Scientist: The target is 30S ribosomal protein S24e from Candidatus Pacearchaeota.

Its sequence is: MEIIEDKQNELLRRRELKIITDAGKNPSMEDAVRLIAEHFKADEENIVVKSIRGKFGRKTFLIVASIYTNKEDKEKTEIISKKKRDAVKKAAETTAAPKAEGEKKEETQ

The starting minibinder is: GFSYMKSLSESEKVDEIIYYVRRLIRRRGYRGSKNYERAIRKARRKFRREPSMSAKSFIFSLVENFIEVADDPDKFDALIDLLQEMYKALQ

Backbone model:
């Protein structure tokens, strides 16, 4: 594991991470949460993985994540993403068109 | 950067913070900008009522108000990134 960025966001009470894993396989969201929880000795419930991005032809993956101080601060801030997803879902329902399968919440924001 | 702000009075620091936040909102064309403006004015009123309040405390008050009104995570994150830069410059 290589830490590219590790900064404290005092305003949101969260630690913001950009890390590179060299595990050689694409990690799942659950794998990334577990990896971060173990390495930083944090509770999985306080971790949000925003994205996992690989490079074509490489064994490495860039994980963008946050570790909140507590679950309450996480839920307070992450509700903003939920509002966006709910608004998108509501707009889609008003079109009355058949929907493609797979409308899902955005990346681990 | 924002290092020049460290030498300002607390009232001047707050004026600068409000200026840059409003500038970001205008330049990005945020939908719901009235909600963000309301949040700014609420924090400014609290600051004016409490003369011993620091610019750092003003920033925390502003963040709380933005959490209440925000409905777009990208716009919220951009505002927080800006505020975090100014907060660090005031350390």

Colleague: Every structure and outcome here is a computed prediction, with nothing measured in a lab.

Scientist: The first step is p.Phe76Asn. In the binder's fifth helix, Phe76 rests against the target's Leu12 and Ile80. What happens?

Colleague: Predicted affinity falls sharply, and the binder can no longer be placed reliably. A small polar amide probably cannot cover those two hydrophobic side chains as the ring does.

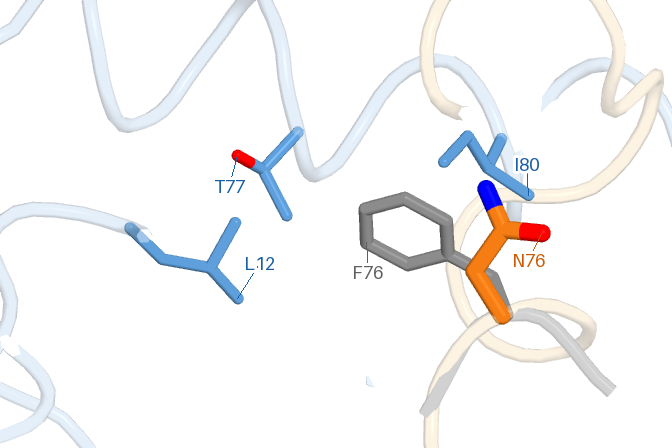
The binder's p.Phe76Asn, overlaid on the earlier pose, with the old side chain gray, the new one orange, and target Leu12, Thr77 and Ile80 blue. Each close-up shows one of several predicted models, with close polar atoms joined by dashes; some don't hold up in repeat predictions, and the text doesn't count them.

Scientist: What about p.Lys75Glu, next door? Lys75 has no consistent contact with the target.

Colleague: It is a predicted gain, so Glu75 enters the working design. Glutamate finds no steady partner either, leaving the result unexplained by contacts. A more negative binder surface may suit the lysines at this site on the target.

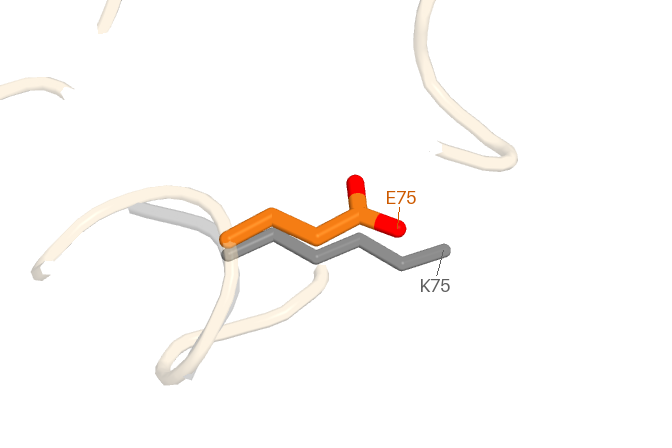
The binder's p.Lys75Glu, with no target residue near enough to draw.

Scientist: In the binder's fourth helix, Val63 touches target Leu11. How does p.Val63Phe fare?

Colleague: The calculation strongly disfavors it, and valine stays. No dependable arrangement of the complex emerges. The space beside Leu11 may simply be too tight for an aromatic ring.

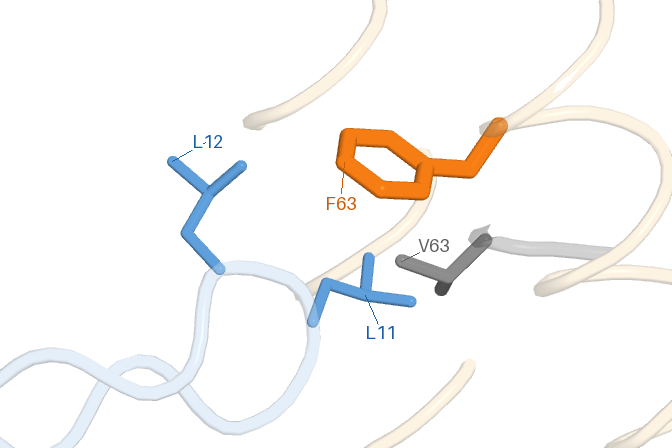
The binder's p.Val63Phe beside target Leu11 and Leu12.

Scientist: Asp72, in the loop between those helices, forms a salt bridge with target Lys84. What does p.Asp72Arg do?

Colleague: That variant is predicted to bind far worse. Arginine only grazes target Ile80, and binder Glu64 also loses its salt bridges to target Arg13 and Lys76. Reversing the charge likely turns attraction to Lys84 into repulsion.

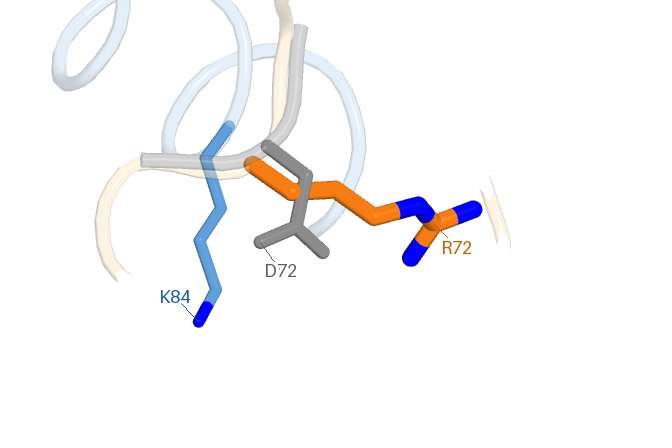
The binder's p.Asp72Arg with target Lys84.

Scientist: Back at the ring lying against target Leu12 and Ile80, what comes of p.Phe76Tyr?

Colleague: A large predicted loss, so Phe76 remains. Again the binder's placement is uncertain. Tyrosine adds only a hydroxyl, but burying one takes room and usually a hydrogen-bond partner. Together with asparagine, this suggests a patch that tolerates polar groups poorly.

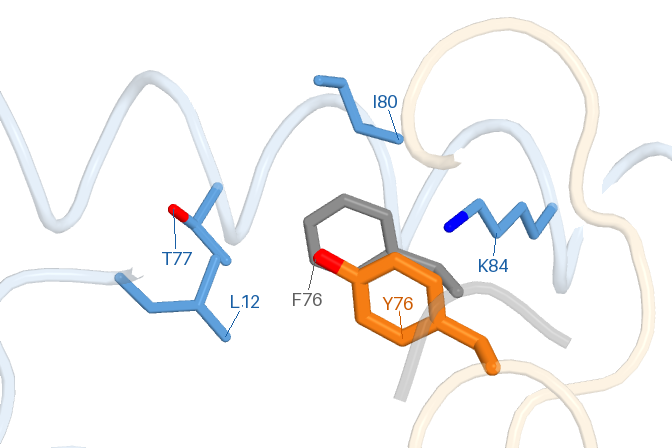
The binder's p.Phe76Tyr among target Leu12, Thr77, Ile80 and Lys84.

Scientist: Ile67, in the binder's fourth helix, leans on target Lys76. And p.Ile67Asn?

Colleague: Predicted affinity drops steeply, and there is no trustworthy pose to inspect. Lysine has a hydrocarbon stem beneath its charged tip, and asparagine may be too short and polar to lie along it.

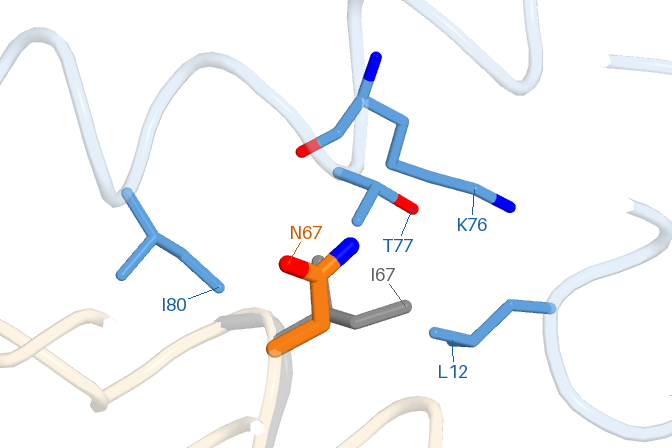
The binder's p.Ile67Asn, overlaid on the earlier pose, with target Leu12, Lys76, Thr77 and Ile80.

Scientist: How about p.Asp72Gln, a neutral replacement for the partner of target Lys84?

Colleague: It is heavily disfavored in the calculation, so Asp72 is kept. Glutamine makes no lasting contact, and the salt bridge from binder Asp77 to target Lys50 disappears too. Since neutral and positive replacements both suffer, the negative charge itself probably matters.

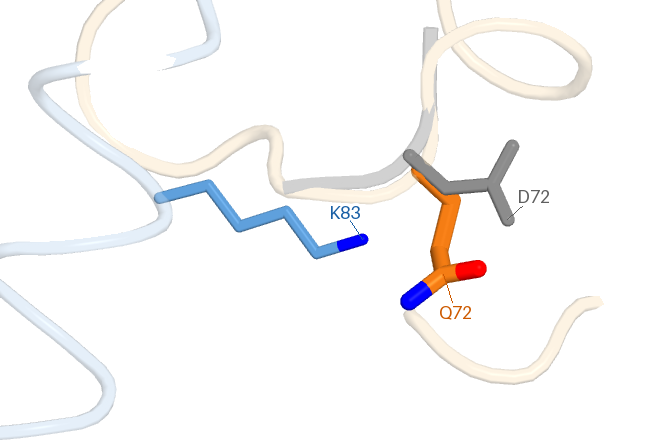
The binder's p.Asp72Gln near target Lys83, with the earlier binder overlaid on the new pose.

Scientist: In the same loop, Ala70 sits against target Ile80, and its backbone hydrogen-bonds to target Lys83. What follows from p.Ala70Gly?

Colleague: The design is predicted to bind worse. The backbone bond survives, but the Ile80 contact goes, as do the salt bridges from binder Glu64 and Asp72 to target Arg13 and Lys84, respectively. Removing the methyl group likely costs packing and loosens the loop.

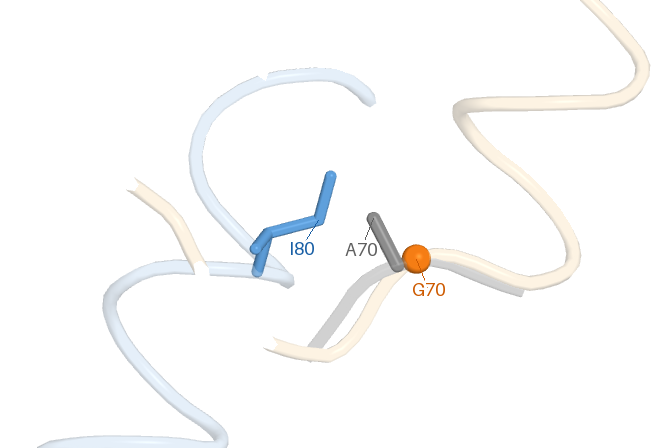
The binder's p.Ala70Gly beside target Ile80.

Scientist: Suppose the isoleucine against target Lys76 becomes lysine, p.Ile67Lys?

Colleague: Predicted affinity is essentially unchanged, and the working design stays as it is. Lys67 comes near the similarly charged target Arg13, while binder Ala70 loses its backbone bond to target Lys83. The contacts don't explain this tolerance, though lysine's long stem may preserve some nonpolar bulk that asparagine lacks.

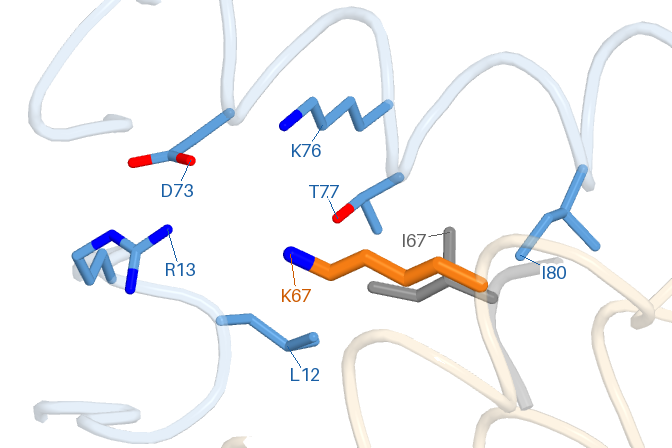
The binder's p.Ile67Lys with target Leu12, Arg13, Asp73, Lys76, Thr77 and Ile80.

Scientist: The binder has its own Ile80, in the fifth helix, touching target Leu12. What is the effect of p.Ile80Val?

Colleague: Predicted affinity rises, and Val80 joins Glu75 in the working design. Although one carbon smaller, valine meets both Leu11 and Leu12 of the target. Trimming the side chain may let that loop settle more snugly against the helix.

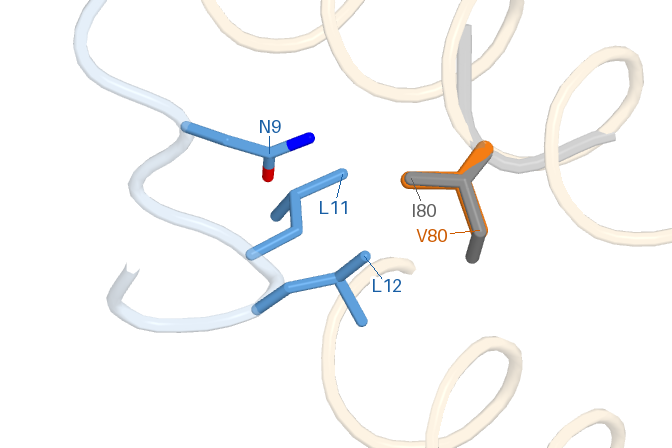
The binder's p.Ile80Val with target Asn9, Leu11 and Leu12.

Scientist: And p.Ala70Asn, at the alanine that contacts target Ile80 and Lys83?

Colleague: That brings a large predicted loss. The binder shifts, with Asn70 hydrogen-bonding to target Ser81 and binder Glu68 gaining a backbone bond to target Lys84. Meanwhile binder Asp72 loses its salt bridge, and binder Pro73 leaves target Ile80. The new bonds apparently cannot make up for displacing the loop.

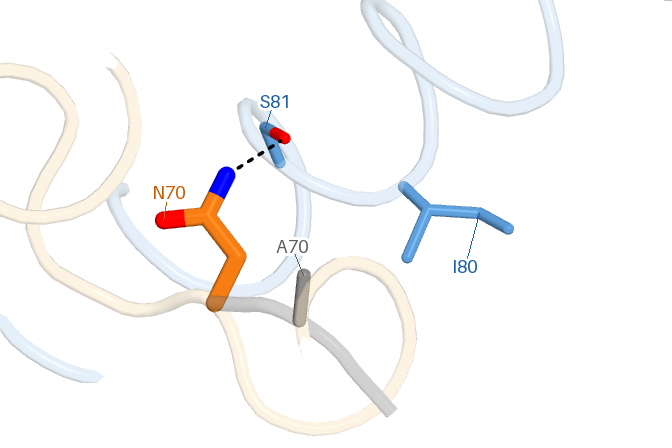
The binder's p.Ala70Asn with target Ile80 and Ser81.

Scientist: Lys88, late in the binder's fifth helix, just brushes target Gln8 and Glu10. What about p.Lys88Arg?

Colleague: It is predicted to bind about equally well and is not carried forward. Arginine does hydrogen-bond to the Gln8 backbone and form a salt bridge with Glu10. Perhaps the cost of shedding water and fixing a flexible side chain cancels the benefit.

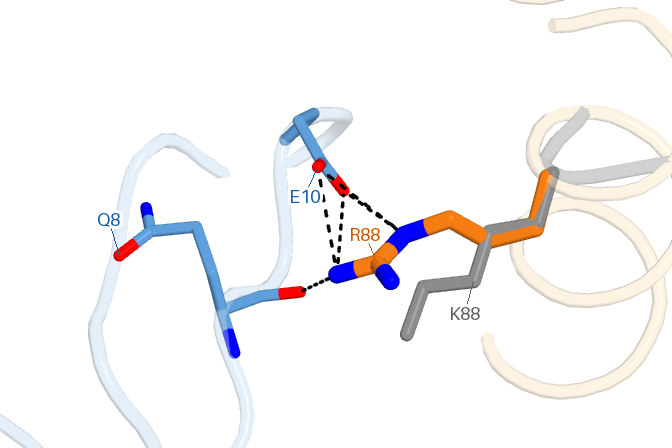
The binder's p.Lys88Arg with target Gln8 and Glu10.

Scientist: Phe60, in the binder's fourth helix, lies over target Glu10 and Leu11. Where does p.Phe60Lys lead?

Colleague: To no appreciable change in predicted affinity, so Phe60 stays. Lysine makes only glancing contact with Leu11. This ring seems to contribute much less than binder Phe76, although both touch target leucines.

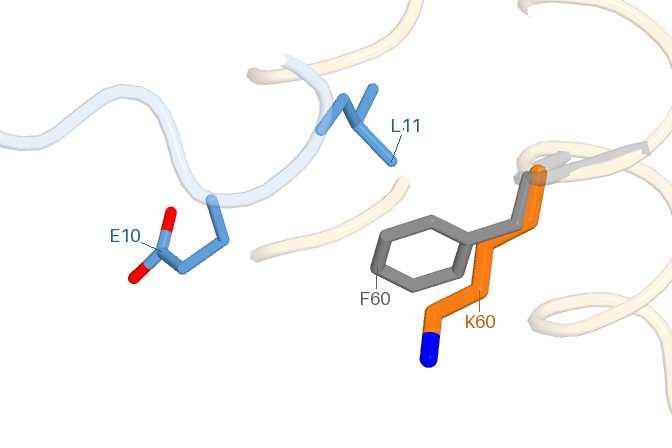
The binder's p.Phe60Lys with target Glu10 and Leu11.

Scientist: The next step, p.Ala70Asp, puts an acid where alanine meets target Ile80 and Lys83. How does it do?

Colleague: Much worse, according to the prediction. The binder moves, and aspartate hardly reaches target Lys84. Binder Ile67 picks up contact with target Ile80, but binder Pro73 loses it, and the Asp72 salt bridge breaks. Nearby lysines apparently cannot compensate for a poor fit.

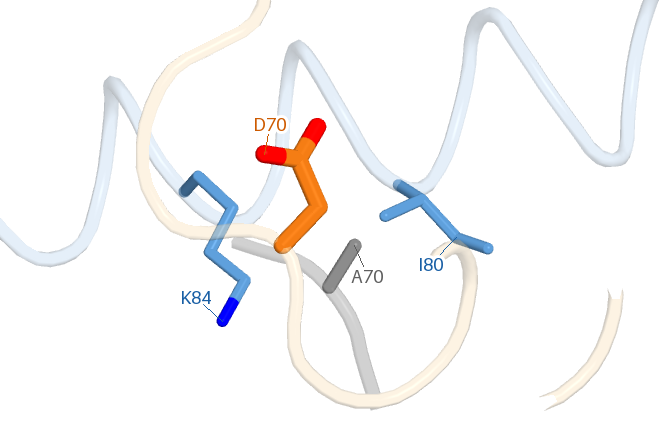
The binder's p.Ala70Asp with target Ile80 and Lys84.

Scientist: And a positive charge in that same spot against target Ile80, p.Ala70Lys?

Colleague: Predicted affinity again falls a long way, and alanine is retained. Lysine reaches target Thr77 and hydrogen-bonds to the backbone of target Lys76 and Ile79. However, binder Asp72 and Pro73 lose target Lys84 and Ser81, respectively. All four replacements break that salt bridge, suggesting that alanine's size helps hold the loop in register.

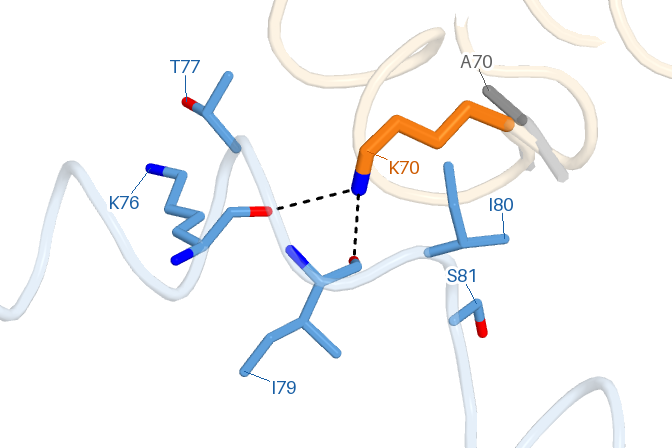
The binder's p.Ala70Lys with target Lys76, Thr77, Ile79, Ile80 and Ser81, with the earlier binder overlaid on the new pose.

Scientist: Pro73 begins the binder's fifth helix and nestles against target Ile80, Ser81 and Lys84. What happens with p.Pro73Ala?

Colleague: The predicted loss is large, so proline stays. Alanine still touches Ile80 and Ser81 but not Lys84. Proline's ring probably supplies both contact surface and a rigid backbone where the loop becomes helix.

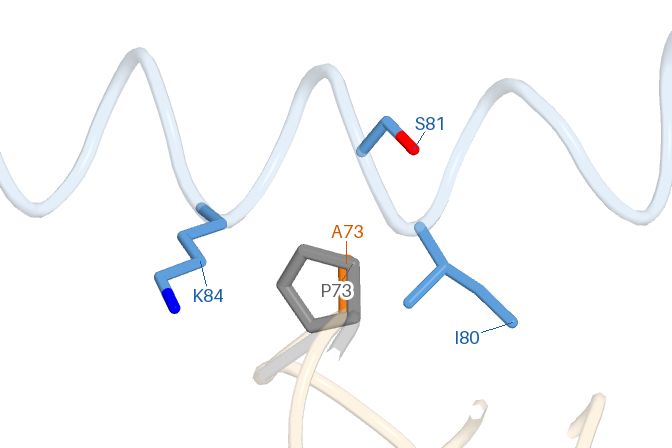
The binder's p.Pro73Ala with target Ile80, Ser81 and Lys84.

Scientist: What does p.Ile67Arg do, where isoleucine rests on target Lys76?

Colleague: The calculation favors it, and Arg67 enters the working design. Arginine lies against Lys76 despite their like charges and adds a hydrogen bond to target Thr77. Its stem plausibly replaces isoleucine's packing, while its tip makes a bond not seen with lysine. Elsewhere, binder Phe60 loses contact with target Glu10. Binder Arg31 also moves away from the positive target Lys84, but that happens in several disfavored variants too, so it explains little.

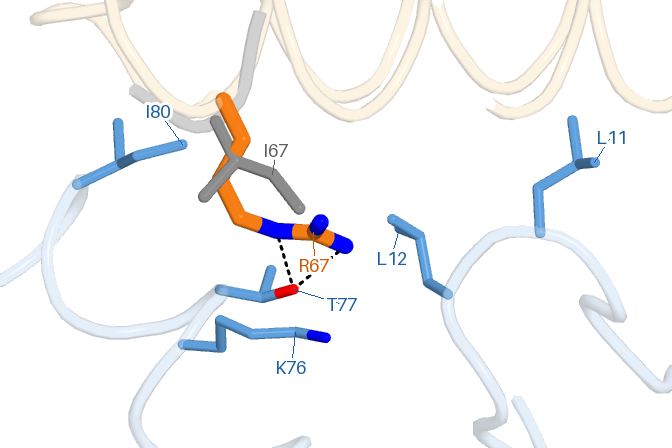
The binder's p.Ile67Arg with target Leu11, Leu12, Lys76, Thr77 and Ile80.

Scientist: Which design comes out best overall?

Colleague: The one carrying p.Ile67Arg/p.Lys75Glu/p.Ile80Val. It is predicted to bind far better than the start, with a confidently modelled interface.

Its sequence is: GFSYMKSLSESEKVDEIIYYVRRLIRRRGYRGSKNYERAIRKARRKFRREPSMSAKSFIFSLVENFREVADDPDEFDALVDLLQEMYKALQ

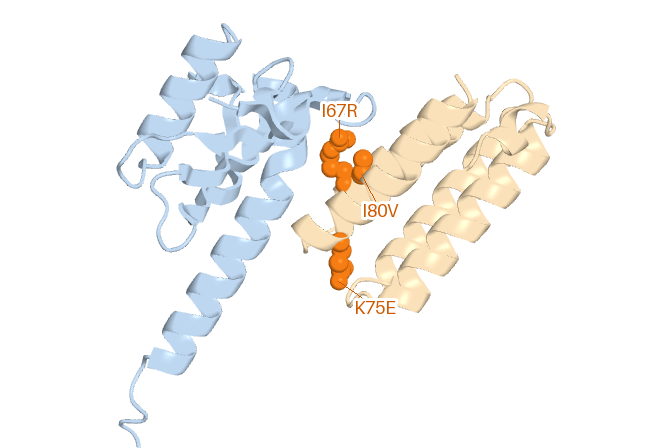
The whole final complex, with the target pale blue, the binder pale orange, and the side chains that differ from the start as orange spheres.

Scientist: So what does this target want from a binder?

Colleague: The predictions favor closely fitted hydrophobic cover for target Leu11, Leu12 and Ile80. On the binder, that means phenylalanine at 76 and compact valines at 63 and 80. Binder Ile59, Gln84 and Tyr87 also contact the target's leucine loop, though no mutation tests them.

Against the target's helix, they favor a binder with small Ala70, acidic Asp72 facing target Lys84, rigid Pro73, and an arginine at 67 that can both pack and hydrogen-bond. Binder Asp77 pairs with target Arg14 and Lys50, and glutamate is preferred to lysine at binder position 75 without steady contact. Binder positions 60 and 88 each tolerate the one alternative tried.

The changes to avoid, by these predictions, are polar groups at 76, a bulky ring at 63, a short polar residue at 67, glycine or larger residues at 70, and loss of the acid at 72 or the proline at 73. Added hydrogen bonds bring no predicted benefit when they come at the expense of the binder loop's existing contacts.